Researcher: What is the target, and where on it does the binder sit?

Modeller: It is a protein annotated as a virulence factor, and the sequence may be only one domain of it. The modelled site is mostly helical. It has a greasy patch (L60, I64, V65, I66, I68, with F38 nearby), lysines K41, K69 and K73, the polar N42 and Q62, and one acid, D61.

Researcher: The binder is a nanobody, which reaches its target through three loops, CDR1 to CDR3. Numbering runs sequentially along each chain, not by an antibody scheme. The sequences are:

Target: MEAEKIRILFTFDLEQEQLRKYYPGHETTQAYKEIGMFFRKNGFEHNQGSGYISKKSISLDQVIVIAIKLQQKMPWLNKCSSVFELTQIIEQQFDMKKIFSEVEKLQPKLKINKRESHSLSR
Starting nanobody: QVQLVESGGGSVQAGGSLRLSCAASGSISNIIRMGWYRQAPGKQRELVAAITLESLTNYADFVKGRFTISRDNAKNTVYLQMNSLKPEDTAVYYCKASALTDGGDIDVADYWGQGTQVTVSS

Backbone model:
């Protein structure tokens, strides 16, 4: 993990009944704004829905700091969220043109395999 | 503000065992993760093992179950039990602590020990 920094995505859902009980602000919609401001201030950008993705790869230590700061600034968050997940975004790029070139060399040999291409294993 | 003192290094025959210790002192309440790195001559420093406050462990692939990291909460000390040692394990082993900072949003402060030599002879 520390030798490989990975972009991460946080996603969350808040429960209105819990927000009314435990969120200290007057309007429950402010809870989403507060979370969003935290993430944007800390190097994340809004993704689809209630998701925030890191602009750069971040380390496990930085994830731990995020968790600590979230709990310090928003102690209500755990009680008010039904989902709060971290997803690792593994960025791998394959040069399909290299693959196309190799396949072109093998096209006559792969005719039989076209029926079985889905059955290839590791 | 965090001082790390390593001990337990030395010379051992291949197949032998060593136990490294790293005692933390100073402003230790801010430490979120501790671990061991190693550096062999002519190579880059690399992660060996790390452990968090809640004892979540992380090991490099080359460890392959031979090393175990553990923590003694009362002594603020982290241990690396090294079994089935190989000549390839010969390196200077460094203790690292990652700690919260006052200034950075999600940045951490890294503290390093002076290192302890481990030598494994064939």

Modeller: Everything said here about structure or binding is computed, and nothing has been measured. Whether any of these designs really binds is unknown. The starting nanobody, our first baseline, has no pose the model trusts.

Researcher: The first mutant pairs N58D in CDR2 with I106V in CDR3. What do the old residues touch?

Modeller: That can't be said, because the baseline's placement is uncertain. Predicted affinity decreases, so the baseline stays. The mutant is no better placed, and the contacts can't explain the loss.

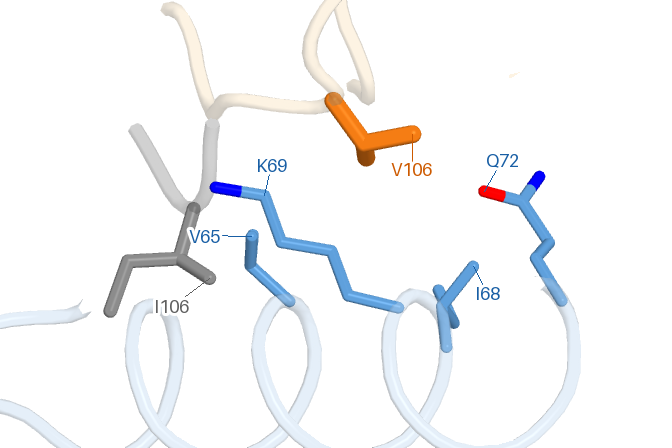
Close-up of I106V, old side chain gray, new one orange and target residues V65, I68, K69 and Q72 blue, with the old binder laid onto the new pose. Throughout, dashed lines are the polar contacts of just the one model drawn; the text follows the consensus of the predictions, so the two can differ.

Researcher: Now a single replacement in CDR3, G104D. Glycine has no side chain to offer.

Modeller: And its contacts are unknown, for the same reason. Here predicted affinity increases, and the mutant becomes the baseline. D104 forms a salt bridge with the target's K73. The likely reason is charge: an acid suits a patch rich in lysine.

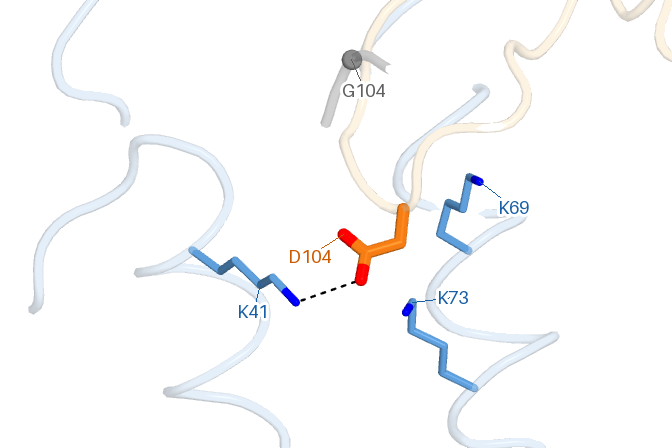
Close-up of G104D near target residues K41, K69 and K73, with the old binder laid onto the new pose.

Researcher: With D104 in place, the next mutant combines R33A in CDR1 with D110L in CDR3.

Modeller: In the baseline, R33 lies against the target's L60 and forms a salt bridge with D61. D110 sits close to D61, acid facing acid. The mutant shows a predicted loss, and the baseline holds. No trusted pose remains. Alanine can't keep R33's charge, which may matter, but the two replacements can't be separated.

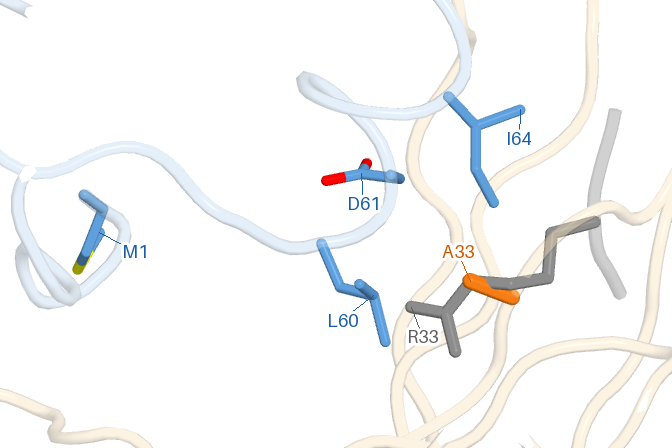
Close-up of R33A near target residues M1, L60, D61 and I64.

Researcher: What about R33P, S98D and L100F together? R33 has the contacts you just described.

Modeller: S98 hydrogen-bonds to D61, and L100 rests against V65 and I68. Predicted affinity decreases sharply, so this mutant is dropped. Its pose is unreliable, too. One plausible contribution is electrostatic: the mutant removes a positive charge near D61 and adds a negative one.

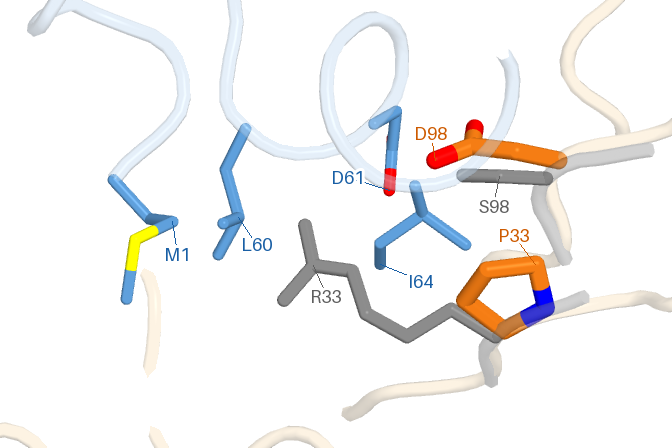
Close-up of R33P and S98D near target residues M1, L60, D61 and I64, with the mutant laid onto the earlier pose.

Researcher: Next are three CDR3 replacements: T101S, D104E and I106Q.

Modeller: T101 only grazes K69, while D104 holds its salt bridge with K73. I106 lies against N42, V65 and I66, and its backbone hydrogen-bonds to N42. There is a large predicted loss, and the baseline is unchanged. The mutant's contacts can't be read with confidence. Polar glutamine probably suits the greasy surroundings of I106 poorly, though D104E may share the blame.

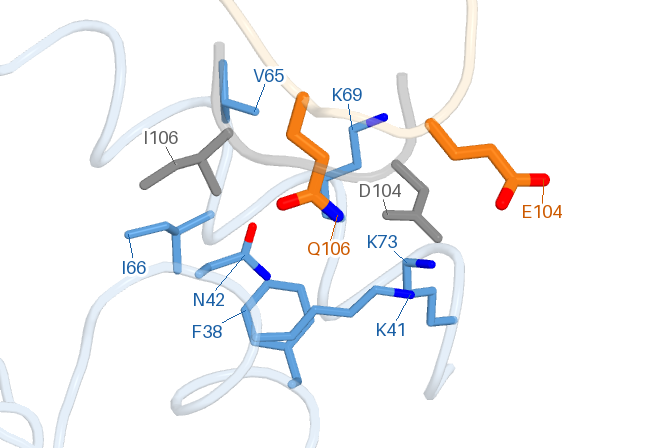
Close-up of I106Q and D104E near target residues F38, K41, N42, V65, I66, K69 and K73, with the mutant laid onto the earlier pose.

Researcher: Suppose position 106 stays greasy but gets bigger: I106F, alongside L100V and G103H.

Modeller: L100 and I106 make the contacts already given, and G103 offers a backbone hydrogen bond to K69. Again predicted affinity falls by a large margin, and the baseline survives. No dependable pose is left. Phenylalanine may be too bulky for the space isoleucine fills, but this trio can't prove it.

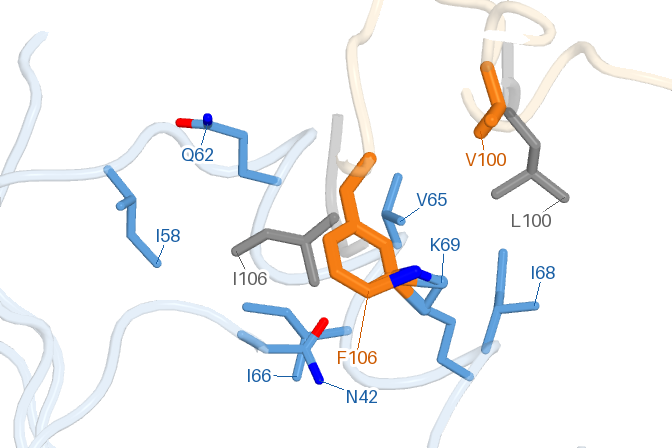
Close-up of I106F and L100V near target residues N42, I58, Q62, V65, I66, I68 and K69.

Researcher: The next mutant has four replacements: I32Y in CDR1, and S98G, G103S and D110S in CDR3.

Modeller: I32 lies against D61, I64 and I68. S98 bonds to D61, G103's backbone bonds to K69, and D110 is the acid close to D61. The result is a predicted loss, so nothing carries forward. The pose is uncertain. S98G does remove the side chain that reached D61, but its share of the loss is unknown.

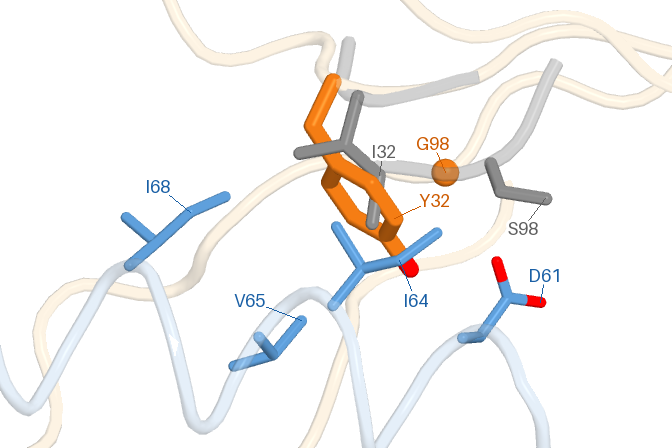
Close-up of I32Y and S98G near target residues D61, I64, V65 and I68.

Researcher: Can position 33 be tested alone? R33T does that.

Modeller: It does, giving up the packing on L60 and the salt bridge with D61. Predicted affinity decreases, and R33 stays in the baseline. The new side chain has no trusted placement. With nothing else changed, the loss belongs to this replacement. Threonine is short and uncharged, so it probably can't stand in for arginine.

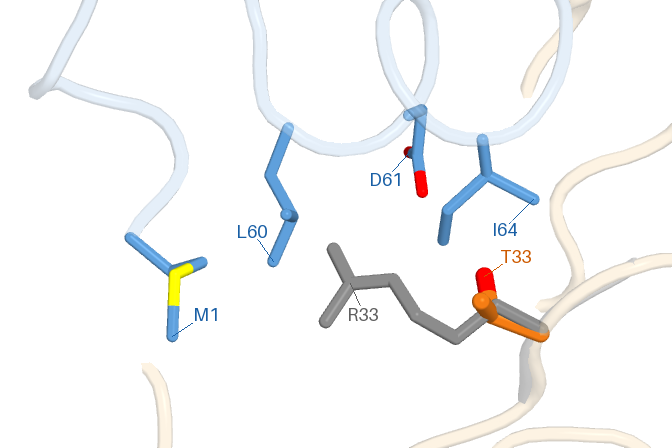
Close-up of R33T near target residues M1, L60, D61 and I64, with the mutant laid onto the earlier pose.

Researcher: And R33P with L100I, where L100 rests against V65 and I68?

Modeller: The predicted loss is large, and the baseline remains. Once more the model offers no firm pose. Proline lacks arginine's charge and reach, which fits the R33T result, but L100I could also contribute.

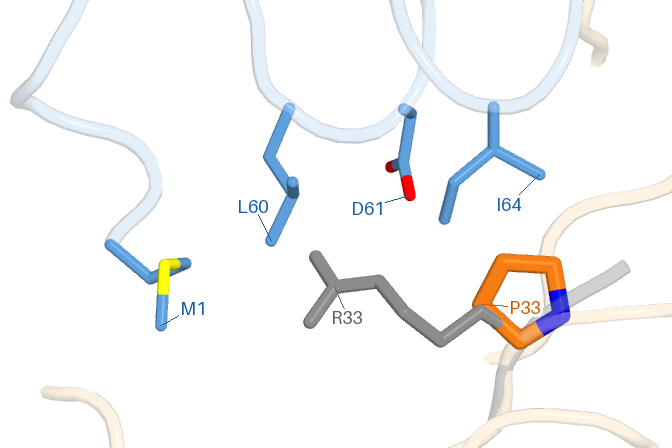
Close-up of R33P near target residues M1, L60, D61 and I64, with the mutant laid onto the earlier pose.

Researcher: Now E54V in CDR2 with D105T in CDR3.

Modeller: E54 has no lasting contact with the target, and D105 only brushes N42, V65 and K69. This pair brings a predicted gain and becomes the new baseline. V54 still touches nothing steadily, and T105 brushes the same three residues. Elsewhere, T52 now lies against I64. That is a small change, and the contacts don't really explain the gain.

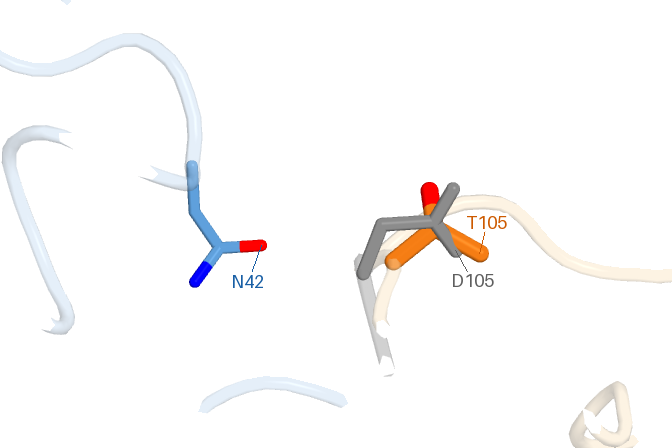
Close-up of D105T near target residue N42.

Researcher: In that new baseline, I106F comes back, this time alone.

Modeller: I106 now lies against N42, Q62, V65 and I66. Predicted affinity drops steeply, and isoleucine stays. The mutant has no reliable pose. This isolates the replacement: phenylalanine itself is costly here, probably because its ring is too large for the spot.

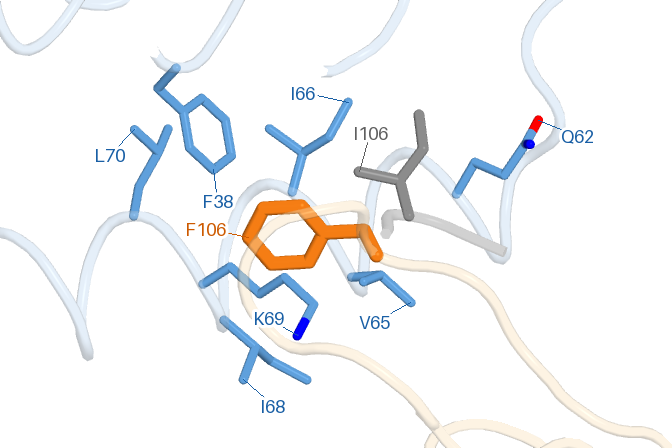
Close-up of I106F near target residues F38, Q62, V65, I66, I68, K69 and L70, with the mutant laid onto the earlier pose.

Researcher: Could a larger residue help in CDR2 instead? This mutant has T52W, with T101Y and G103A in CDR3.

Modeller: T52 rests against I64, T101 has no steady contact, and G103 skims K69. The outcome is a predicted loss, and the baseline is kept. Yet W52 reaches L60 and I64 and hydrogen-bonds to D61, while the backbones of A103 and T105 bond to K69. In exchange, I32 loses its packing on I64 and S98 its bond to D61. Perhaps the bulky tryptophan displaces its neighbours; local contacts alone don't guarantee a better score.

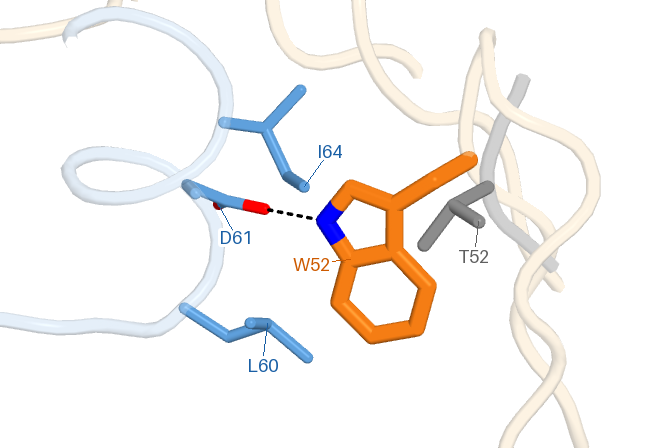
Close-up of T52W near target residues L60, D61 and I64.

Researcher: Next, I32V in CDR1 with L100P and T101L in CDR3.

Modeller: I32 packs on D61 and I64, L100 on V65 and I68, and T101 on nothing steady. Predicted affinity increases, and all three replacements enter the baseline. V32 keeps both contacts, and P100 keeps V65 but not I68. The backbone of L101 now bonds to K69, and those of D104 and I106 to N42. L53 gains packing on I68, while S98 and V108 lose contacts with D61. The added backbone bonds may outweigh those losses, but no single replacement can take the credit.

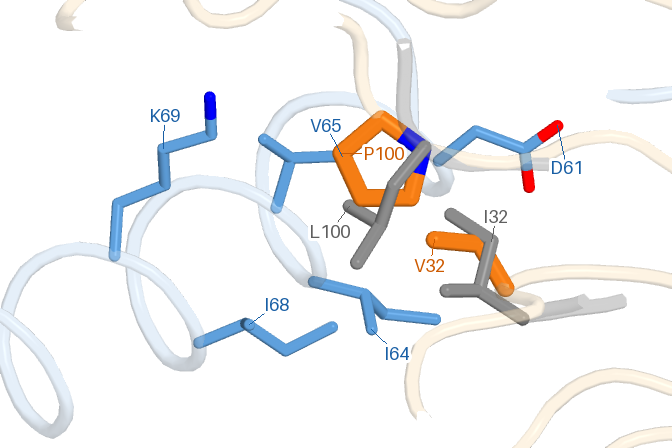
Close-up of I32V and L100P near target residues D61, I64, V65, I68 and K69.

Researcher: Position 33 returns with an aromatic residue: R33Y, plus L56I and N58E in CDR2 and A99T in CDR3.

Modeller: R33 still packs on D61 and holds its salt bridge there, and L56 lies against L60. N58 and A99 have no steady contact. This is a predicted gain, and the mutant is the new baseline. Y33 covers L60 and D61, I56 keeps L60, and E58 now reaches L60 as well. T99 still touches nothing steadily. S98 regains its bond to D61, though V32 and L53 give up some packing. Tyrosine's broad ring may make up for the lost charge in a way that small residues can't, but the four came together.

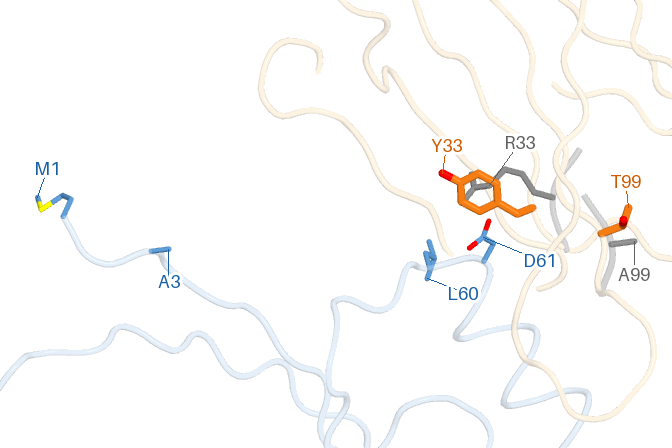
Close-up of R33Y and A99T near target residues M1, A3, L60 and D61.

Researcher: Then I28T alone, in CDR1?

Modeller: I28 has no steady contact with the target. Predicted affinity is essentially unchanged, so the baseline stands. T28 touches nothing steadily either, which fits the flat result. Small shifts elsewhere, including a salt bridge from the binder's K96 to D61, bring no clear benefit.

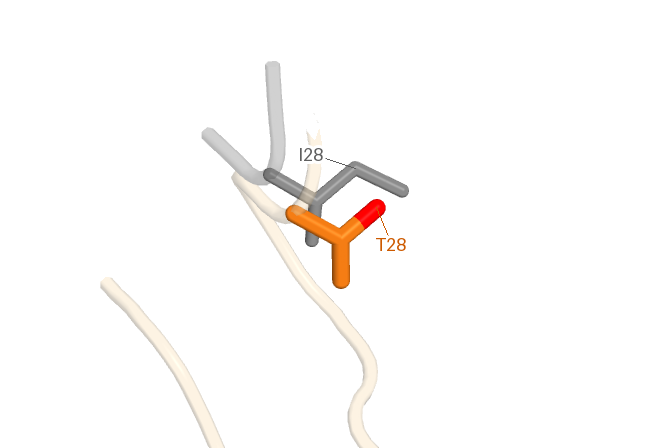
Close-up of I28T, with no target residue close enough to be drawn.

Researcher: And L53I in CDR2 with D102P in CDR3?

Modeller: L53 skims I68, and D102 skims K69. The prediction barely moves, and the baseline is retained. I53 skims I64 instead, and P102 still skims K69. Such light contacts probably leave little to win or lose.

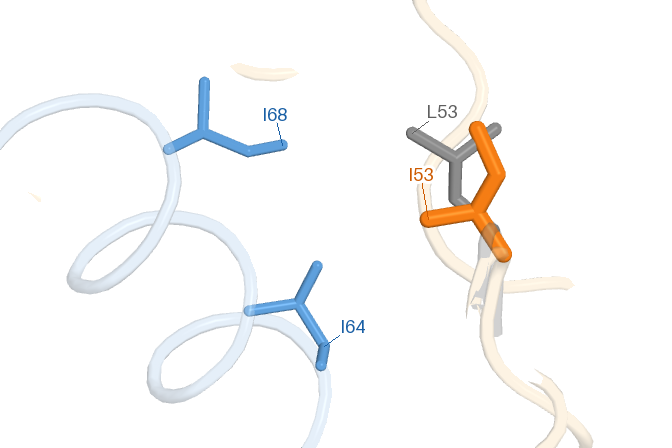
Close-up of L53I near target residues I64 and I68.

Researcher: Which design stands as the overall best?

Modeller: The one carrying R33Y, L56I, N58E and A99T on top of the earlier gains. Its predicted affinity is far above the starting design's, and its modelled interface is moderately confident.

Best design: QVQLVESGGGSVQAGGSLRLSCAASGSISNIVYMGWYRQAPGKQRELVAAITLVSITEYADFVKGRFTISRDNAKNTVYLQMNSLKPEDTAVYYCKASTPLDGDTIDVADYWGQGTQVTVSS

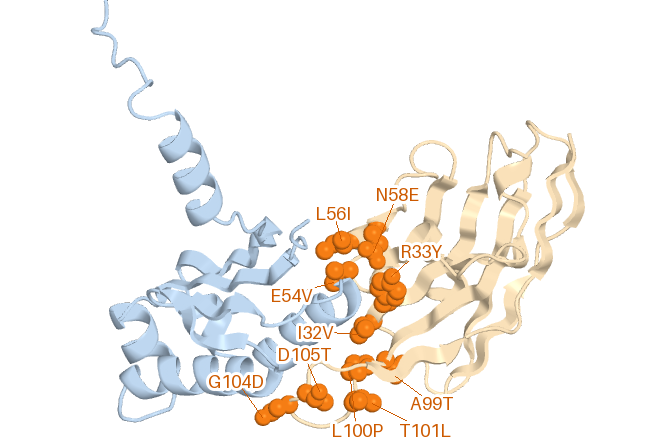
The whole final complex, target pale blue and binder pale orange, with side chains that differ from the start shown as orange spheres.

Researcher: So what does this target want from a binder?

Modeller: The predictions favor two anchors in CDR3. Position 104 wants an acid facing K41 and K73. Aspartate gained on its own there, while glutamate appeared only in a losing group. Position 106 wants isoleucine, set among F38, N42, Q62 and I66. Phenylalanine fails there alone, and valine and glutamine appeared only in losing groups.

Around L60 and D61, position 33 favors a side chain with reach. Arginine serves, and tyrosine came in with a gain. Threonine lost alone, and alanine and proline lost in company. Nearby, V32, T52, I56 and E58 supply modest packing on L60 or I64, and T52W is a warning against bulk.

S98 is worth keeping for its bond to D61, since both of its replacements sat in losing groups. The backbones of L101, G103 and T105 hold K69, so the loop's path matters there as well as its side chains. P100 came with a gain, but its own effect is untested.

What to avoid is a large ring at 106, a short side chain at 33 and, more tentatively, extra negative charge beside D61. D110 already sits near that acid, yet both attempts to replace it came in losing groups, so its effect is unresolved. Positions 28, 53 and 102 appear to matter little.